# Reading a nanobody interface, side chain by side chain

The target is a transcription factor TFIIB cyclin-like domain-containing protein.

Target sequence: MYRASDRVDNEAWIELVEKACASLDLDEQTRSTAVDLFLSRAPDDDRGKRVAAAASLYAAGLIRGEERSQSAVADAMDVSRLSVQKRWKPILEDAGFSPPSW

Starting nanobody, numbered sequentially rather than by an antibody scheme: EVQLVESGGGLVQPGGSLRLSCAASGFTFSSFWMSWVRQAPGKGLEWVATIDSDGDDIDYVDSVKGRFTISRDNAKKSLYLQMNSLRAEDTAVYYCARGSPYVSSSSYRGQGTLVTVSS

This is the structural model for those sequences.
């Protein structure tokens, strides 16, 4: 959960996510999901915000069915793939997503 | 159009091995998580194994851990399931499925390949 002031406080990071979504040819629903995931768990520091935004973008693709590889997302967000790998699972868990047990 | 074509099924004795293959076309294979799911006679679908686009995240249903190995070759656009120490309970139609396990009801899967484990 996040507040309206969180969008204002993170406007530059939201714009970065939106630019990356455009370069990756992701649809509006995936872009919106990525922003929501980012704002719900945004860290306090700028380096952490960039990595969290990248991981949120990757995670949004997984739940929207519009997947891009970790490498493609990492390149678009100028972070390492390993940084994305470390962060995406906690983002999904905090948002209440888990694989179905079937 | 997305196409997934499974092969490699057959009749095998308990304790035996089979290797399933899935040929993918019509999408960027290297971007997607892939899974194997199976359907035993008269039962619903059971998730078996999943692998991320780079092969870094792999998971299995408990009943096959240590016996089955999922792998992929992105250059060949192919997904594999090595099945060892097969048991009668592994009898099922096996399907290759595209998409992360976080998307409920994603339905891109092939026609399936039948595995029968019987004396």
């Amino acid at each position: 959960m996040y507040r309206a002031s969180d969008r204002v406080d993170n406007e530059a990071w939201i714009e970065l996510v939106e630019k990356a979504c455009a370069s990756l040819d992701l649809d509006e629903q995936t872009r919106s999901t990525a922003v929501d995931l980012f704002l719900s768990r945004a860290p306090d520091d700028d380096r952490g915000k960039r990595v969290a935004a990248a991981a949120s973008l990757y995670a949004a693709g997984l739940i929207r069915g519009e997947e891009r590889s970790q490498s493609a997302v990492a390149d678009a967000m100028d972070v390492s793939r390993l940084s994305v790998q470390k962060r995406w699972k906690p983002i999904l868990e905090d948002a209440g997503f888990s694989p179905p047990s079937w | 159009e997305v196409q997934l074509v499974e092969s490699g099924g057959g009749l095998v004795q308990p304790g035996g091995s089979l290797r399933l293959s899935c040929a993918a076309s019509g999408f960027t294979f290297s971007s997607f998580w892939m899974s194997w799911v199976r359907q035993a006679p008269g039962k619903g679908l059971e998730w078996v194994a999943t692998i991320d686009s780079d092969g870094d995240d792999i998971d299995y249903v408990d009943s096959v851990k240590g016996r089955f190995t999922i792998s992929r070759d992105n250059a060949k656009k192919s997904l594999y399931l090595q099945m060892n120490s097969l048991r009668a309970e592994d009898t099922a139609v096996y399907y290759c499925a595209r998409g992360s396990p976080y998307v409920s009801s994603s339905s891109y899967r092939g026609q399936g390949t039948l595995v029968t484990v019987s004396s």

Every structure and effect described here comes from comparing computer predictions, and none has been measured.

## CDR3 and the neighbouring loops

The first step, p.Asp56Arg/p.Ser100Gly/p.Tyr102His, is predicted to be severely damaging. In the starting binder, Asp56 of CDR2 forms a salt bridge with target Arg81. In CDR3, Ser100 hydrogen-bonds to target Leu62 and Glu67, while Tyr102 lies against a largely nonpolar target patch of Trp88, Leu92, Phe97, Ser98 and Pro99. The variant cannot be placed reliably on the target. Charge repulsion, a looser loop and a smaller ring could each contribute.

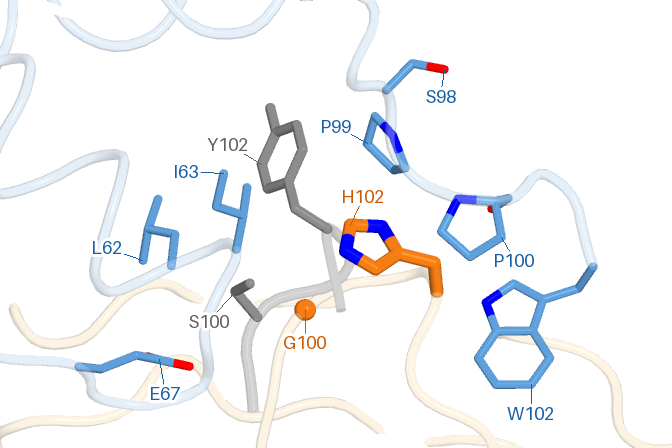
p.Tyr102His/p.Ser100Gly overlaid on the earlier pose near target Leu62, Glu67 and Pro99, with old side chains gray, new ones orange and target residues blue. Each close-up shows one of several predicted models, with close polar atoms joined by dashes; the text goes by what most predictions agree on, which may be fewer bonds.

Made again from the starting design, p.Ser53Thr/p.Ser100Gly/p.Tyr102Ser is also predicted to be highly damaging. Binder Ser53 only grazes target Ser69 and Gln70, whereas replacing Tyr102 removes a ring with broad contact. No dependable complex emerges, and because this step shares glycine at 100 with the first, the lost ring cannot take the blame alone.

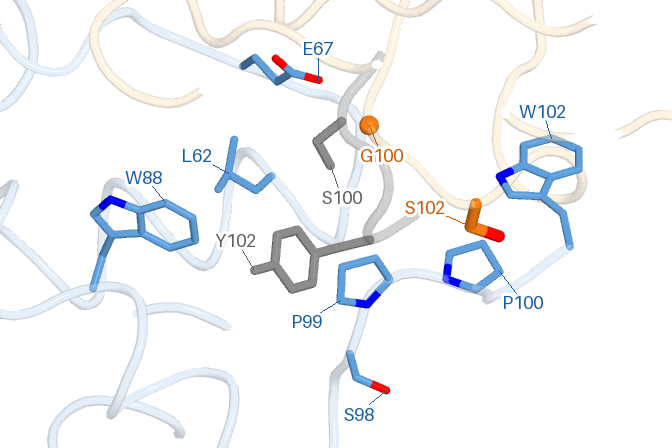
p.Tyr102Ser/p.Ser100Gly overlaid on the earlier pose, with target Leu62, Glu67, Trp88 and Pro99.

The combination p.Phe32Tyr/p.Asp52Asn/p.Tyr102Trp is predicted to be advantageous and becomes the best design so far. In CDR1, Tyr32 keeps phenylalanine's contact with target Glu67, and its added hydroxyl allows a hydrogen bond to the backbone of target Gly65. Asn52, like the aspartate before it, just brushes target Gln70.

The binder's larger Trp102 gives up target Phe97 but keeps the rest of the patch and extends to Lys89, Glu93 and Pro100. Binder Val61 also meets the target's own Trp102, which happens to share the number. Wider aromatic coverage and the new hydrogen bond are both plausible sources of the gain.

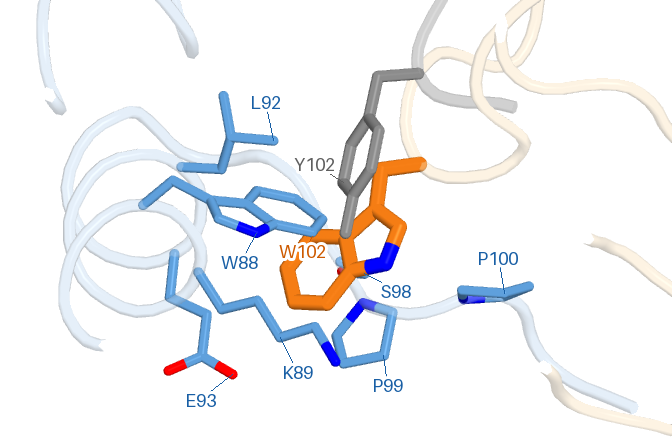
p.Tyr102Trp among target Trp88, Lys89, Leu92, Glu93, Ser98, Pro99 and Pro100.

On that new background, p.Tyr32Asp/p.Ser100Arg is predicted to be strongly damaging. Aspartate puts a negative charge where the binder's ring rested against target Glu67, and arginine brings a long, charged side chain to the spot where serine touched target Leu62. Repulsion and crowding are reasonable guesses, although the modelled arrangement is too uncertain to confirm either.

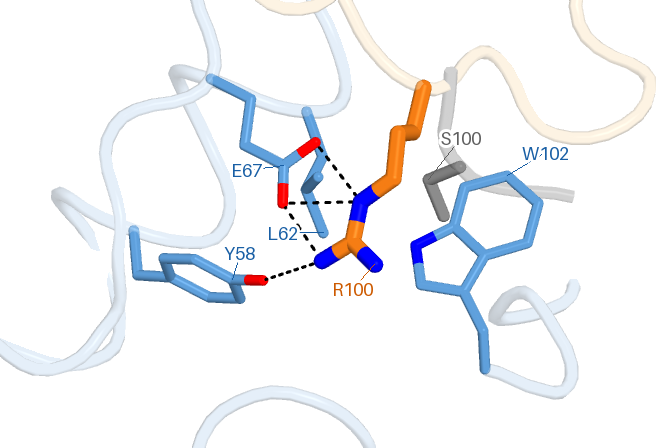
p.Ser100Arg beside target Tyr58, Leu62, Glu67 and Trp102.

## CDR1 and the acidic side of CDR2

Next, p.Tyr32Phe/p.Asp57Glu/p.Trp102Tyr is predicted to be damaging, though less drastically. Binder Phe32 cannot make the hydrogen bond to target Gly65, and Tyr102 retains only target Trp88 and Pro99 from the tryptophan's footprint. Glu57 preserves aspartate's hydrogen bond to target Gln85 and its salt bridge with Lys89, so the aromatic reversions look like the more probable cause.

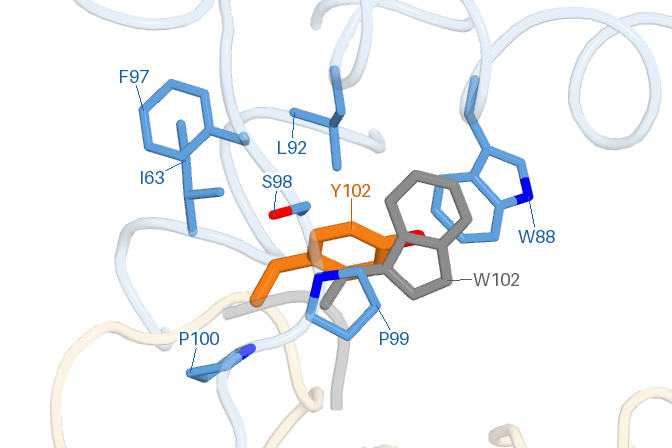
p.Trp102Tyr with target Trp88, Leu92 and the stretch from Phe97 to Pro100.

With Tyr32 and Trp102 still in the binder, p.Ser31Asn/p.Asp57Glu is predicted to be advantageous, and both replacements carry forward. Ser31 hardly reached the target, but Asn31 leans on target Arg68 and hydrogen-bonds to the backbone of Ser69. Glu57 keeps the salt bridge to target Lys89 while losing the bond to Gln85. Elsewhere, binder Pro101 gains contact with target Trp102, and Tyr32 lets go of target Gly65. The longer reach of Asn31 may explain the benefit, but neither replacement is tested alone.

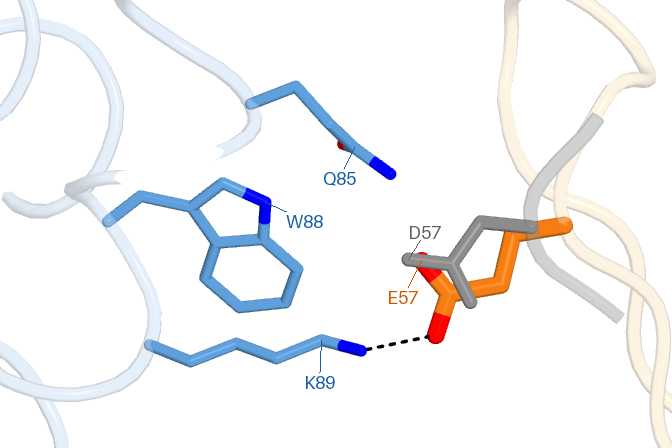
p.Asp57Glu facing target Gln85, Trp88 and Lys89.

## Around the base of CDR3

The single replacement p.Arg98Gly is predicted to be very damaging. Binder Arg98 has only a glancing contact with target Gly65, and glycine makes no lasting contact, so the interface does little to explain a loss this large. Arginine at the base of CDR3 may instead support the loop's shape, which flexible glycine would do poorly.

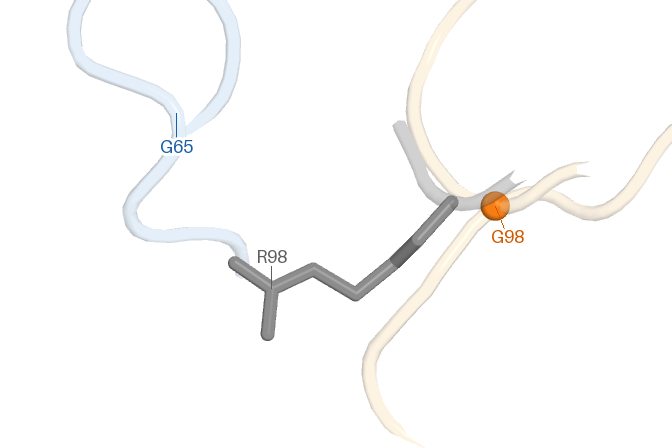
p.Arg98Gly near target Gly65.

For p.Asn31Tyr/p.Glu57Trp/p.Ser100Trp, the predicted effect is again severely damaging. Bulky rings replace the binder's amide that bonded to target Ser69, its acid that paired with target Lys89, and its small serine beside target Leu62. The variant finds no convincing position on the target, perhaps because it gives up polar partners while demanding more room.

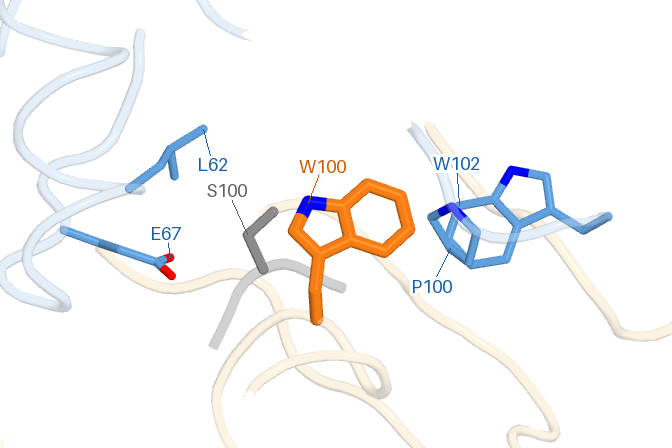
p.Ser100Trp overlaid on the earlier pose, with target Leu62, Glu67, Pro100 and Trp102.

Changing adjacent CDR3 residues with p.Ser100Ile/p.Pro101Thr is predicted to be highly damaging. Isoleucine might seem a natural partner for target Leu62, but it is much larger than serine. Threonine meanwhile removes the proline ring that sat against target Pro100 and Trp102 and restricted the binder's backbone. With no trustworthy complex to inspect, either could be responsible.

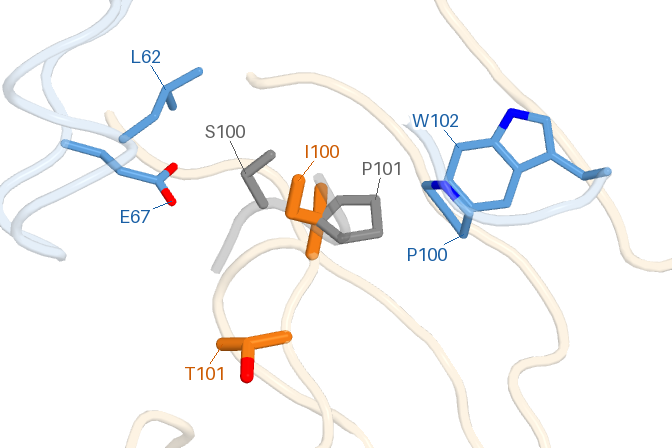
p.Ser100Ile/p.Pro101Thr overlaid on the earlier pose near target Leu62, Glu67, Pro100 and Trp102.

The pair p.Tyr32Arg/p.Pro101Ile is predicted to be strongly damaging too, leaving the best design so far unchanged. Arginine could in principle pair with target Glu67, where the binder's tyrosine rests, yet no settled binding mode appears. This is another unfavorable variant lacking Pro101, which suggests that the proline matters, though losing the aromatic ring at 32 may count as much.

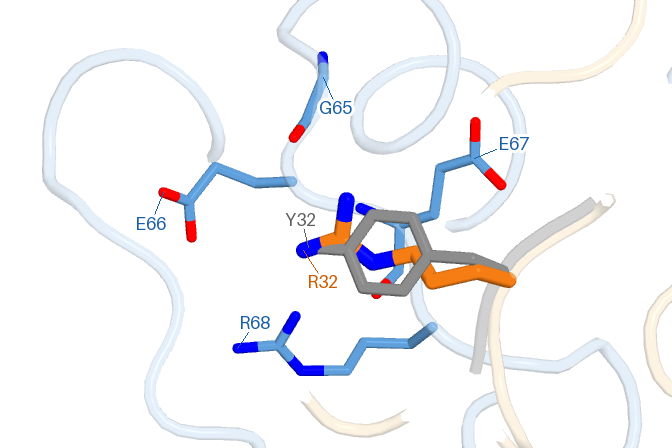
p.Tyr32Arg overlaid on the earlier pose beside target Gly65, Glu66, Glu67 and Arg68.

## CDR2 beside target Arg81

On its own, p.Asp54Glu is predicted to be advantageous and joins the best design so far. Binder Asp54 hydrogen-bonded to target Ser71. Glu54 bonds to the backbone of target Gln70 and Ser71, lies along Gln70 and Arg81, and forms a salt bridge with that arginine. Here the credit belongs to a single replacement. The charge is unchanged, so the extra methylene group probably helps by carrying the carboxylate within reach of new partners.

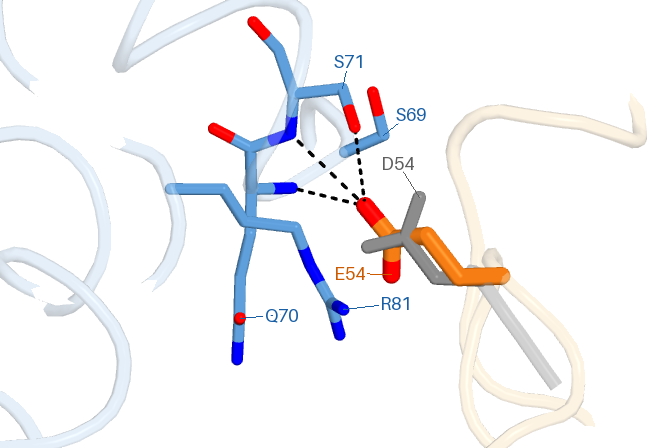
p.Asp54Glu with target Ser69, Gln70, Ser71 and Arg81.

## Along the target from Leu62 to Ser69

The step p.Ser100Thr/p.Ser104Pro/p.Ser107Met is predicted to be advantageous, and all three replacements are kept. Their own contacts do not explain why. Binder Thr100 loses the backbone hydrogen bond to target Glu67 and only skims Leu62, while positions 104 and 107 have no consistent target contact before or after.

The gains appear at other binder residues. Tyr32 recovers its bond to target Gly65, Trp33 settles against target Glu67, and Ser106 hydrogen-bonds to the backbone of target Ile63. The replacements may reshape or stiffen CDR3 so that its neighbours fit better.

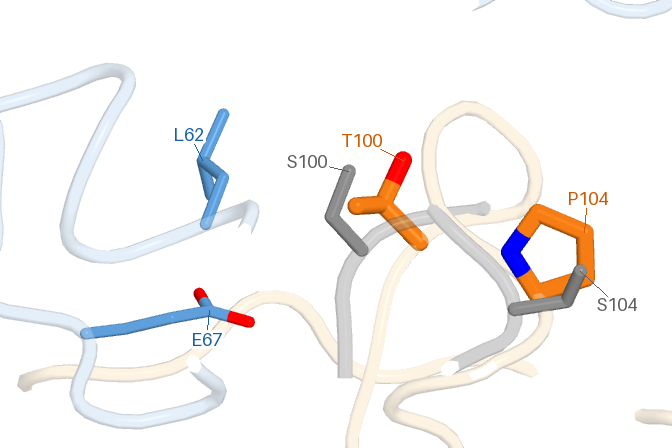
p.Ser100Thr/p.Ser104Pro with target Leu62 and Glu67.

The replacements p.Tyr32Phe/p.Ser53Asn are predicted to be severely damaging. Binder Phe32 still touches target Glu67 but lacks the hydroxyl for Gly65, and Asn53 stays against target Ser69 as serine did. Although binder Glu57 gains contact with target Gln85, Trp33 loses its packing against target Glu67, Thr50 parts from target Trp102, and Glu54 drops its bond to target Gln70. Modest chemical changes seem to unsettle a wide area.

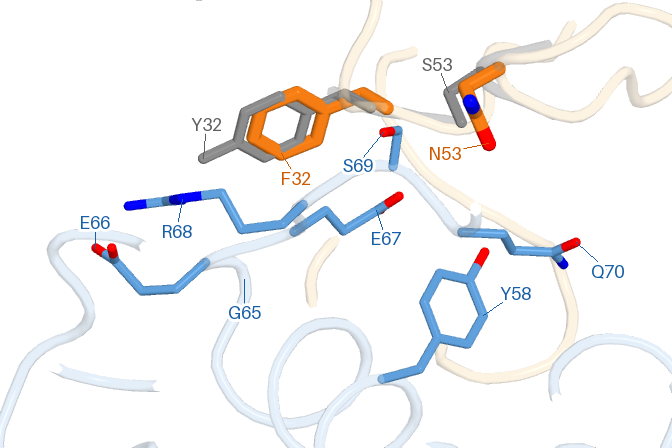
p.Tyr32Phe/p.Ser53Asn along target Gly65 to Gln70, with target Tyr58.

Back in CDR3, p.Gly99Leu/p.Ser106Gly is predicted to be very damaging. Leu99 merely trades a faint contact with target Glu67 for one with target Trp102, and Gly106 loses the bond to target Ile63. Binder Thr100 now engages target Leu62 and Glu67, but Tyr32 loses its bond to target Gly65, and Trp33 and Thr50 no longer nestle against target Glu67 and Trp102, respectively. Removing one glycine and adding another plausibly alters the loop's preferred shape.

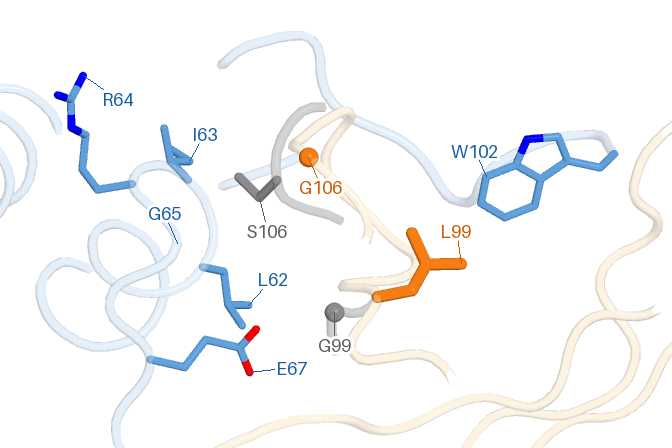
p.Ser106Gly/p.Gly99Leu with target Leu62 to Gly65, Glu67 and Trp102.

## The CDR2 turn

The lone replacement p.Asn52Trp is predicted to be highly damaging. Binder Asn52 scarcely reaches target Arg81, whereas tryptophan presses against both Gln70 and Arg81, and binder Ser106 gains a bond to the backbone of target Leu62. In exchange, Ser53 leaves target Ser69, Glu54 loses its bond to target Gln70, and Trp33 loses its packing against target Glu67. The large ring appears to win its contacts by displacing more useful ones.

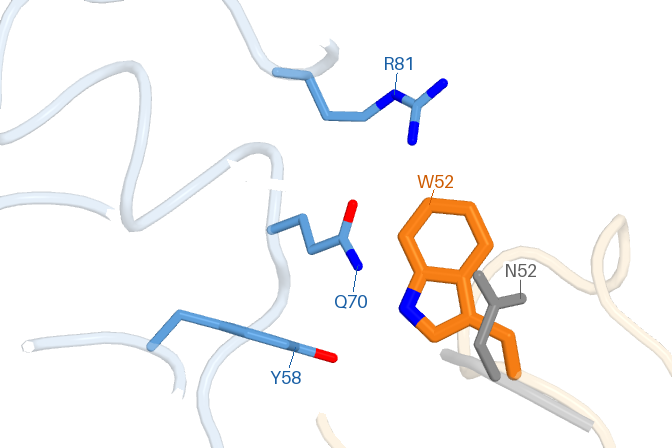
p.Asn52Trp beside target Tyr58, Gln70 and Arg81.

A strongly damaging result is predicted for p.Tyr32Glu/p.Ser53Val/p.Glu54Arg. The binder now offers an acid to target Glu67 and an arginine to target Arg81, so like charges would face each other at both sites. Valine also replaces the small polar residue next to target Ser69. Repulsion is a likely factor, but the complex is too poorly defined to show it.

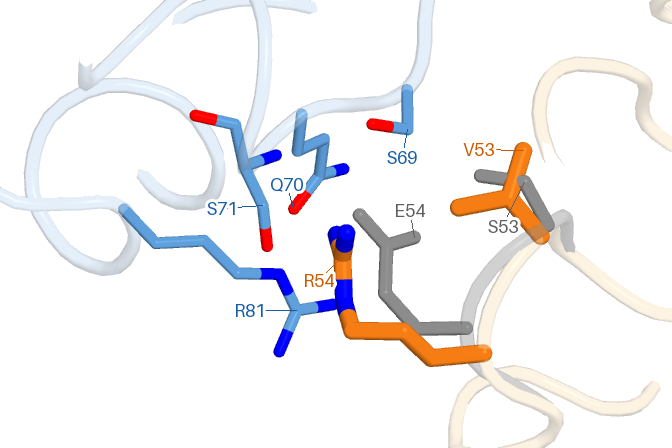
p.Glu54Arg/p.Ser53Val overlaid on the earlier pose, with target Ser69, Gln70, Ser71 and Arg81.

By itself, p.Ser53Lys is predicted to be severely damaging. Binder Ser53 fits against target Ser69, and this change is enough to leave the nanobody without a credible placement. Positive charge near target Arg68 may contribute, but limited space would also fit the poor results of the variants carrying threonine, asparagine or valine here.

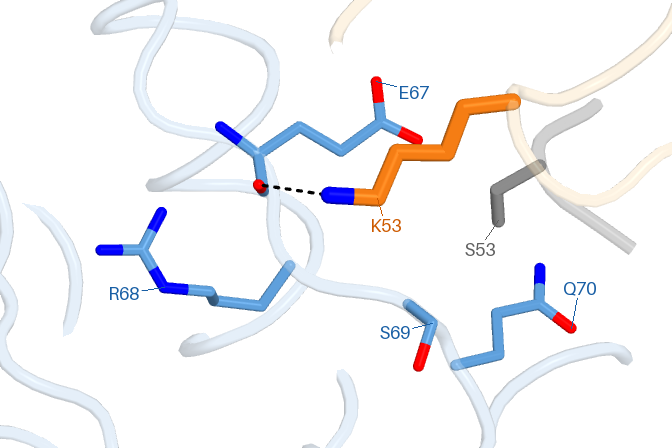
p.Ser53Lys near target Glu67, Arg68, Ser69 and Gln70.

The combination p.Tyr32Asp/p.Ser53Lys/p.Asp59Ser is likewise predicted to be highly damaging and is not kept. It removes the binder's ring beside target Gly65 and Glu67 and shortens the side chain that touched target Trp102. No reliable complex forms in the model. Since Lys53 does that alone, little can be concluded about the other replacements.

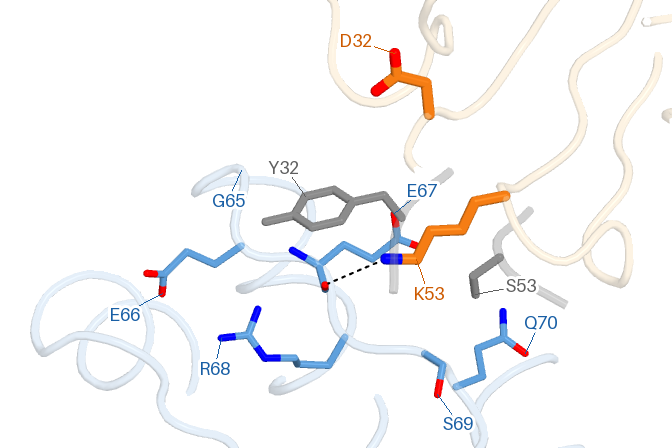
p.Ser53Lys/p.Tyr32Asp along target Gly65 to Gln70.

## The whole interface

The best design overall carries p.Ser31Asn/p.Phe32Tyr/p.Asp52Asn/p.Asp54Glu/p.Asp57Glu/p.Ser100Thr/p.Tyr102Trp/p.Ser104Pro/p.Ser107Met. It is predicted to be far better than the starting nanobody, and its interface is modelled with confidence.

Final sequence: EVQLVESGGGLVQPGGSLRLSCAASGFTFSNYWMSWVRQAPGKGLEWVATINSEGDEIDYVDSVKGRFTISRDNAKKSLYLQMNSLRAEDTAVYYCARGTPWVPSSMYRGQGTLVTVSS

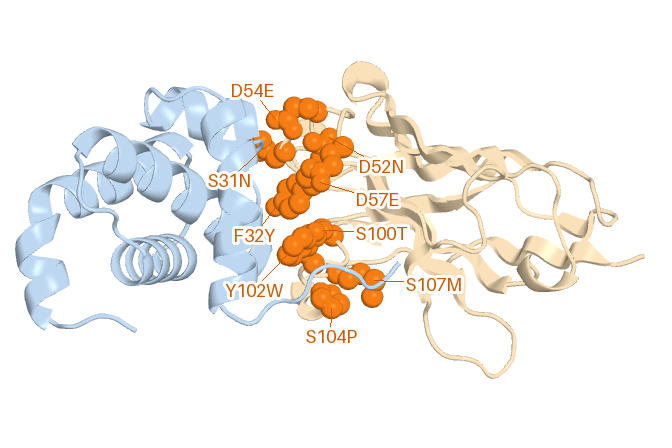
The final complex, with the target pale blue, the binder pale orange and side chains that differ from the start shown as orange spheres.

The predictions favor a large aromatic residue at binder position 102, with tryptophan spanning the target's helix around Trp88 and Leu92 and its loop around Pro99. Nonpolar neighbours complete this surface: binder Pro101 meets target Pro100 and Trp102, and Val103 meets target Leu62, Ile63 and Phe97. Binder Trp47, Thr50, Asp59 and Val61 also gather around the target's Trp102.

In CDR1, they favor tyrosine at 32, offering a ring for target Glu67 and a hydroxyl for Gly65. It is flanked by Asn31, against target Arg68, and by Trp33, which is never varied and contacts target Tyr58, Glu67 and Trp88. In CDR2, they favor acids, with Glu54 and Asp56 facing target Arg81 and Glu57 facing target Gln85 and Lys89. Glutamate at 54 is the only gain traced to a single replacement.

The clearest things to avoid in the binder are tryptophan at 52, lysine at 53 and glycine at 98, each predicted to be very damaging alone. With less certainty, the combined steps argue against charge at 32, positive charge at 54 or 56, and glycine or bulky residues at 100. The predictions favor keeping serine at 53, serine or threonine at 100, and the Gly99, Pro101 and Ser106 that probably help CDR3 hold its shape against this target.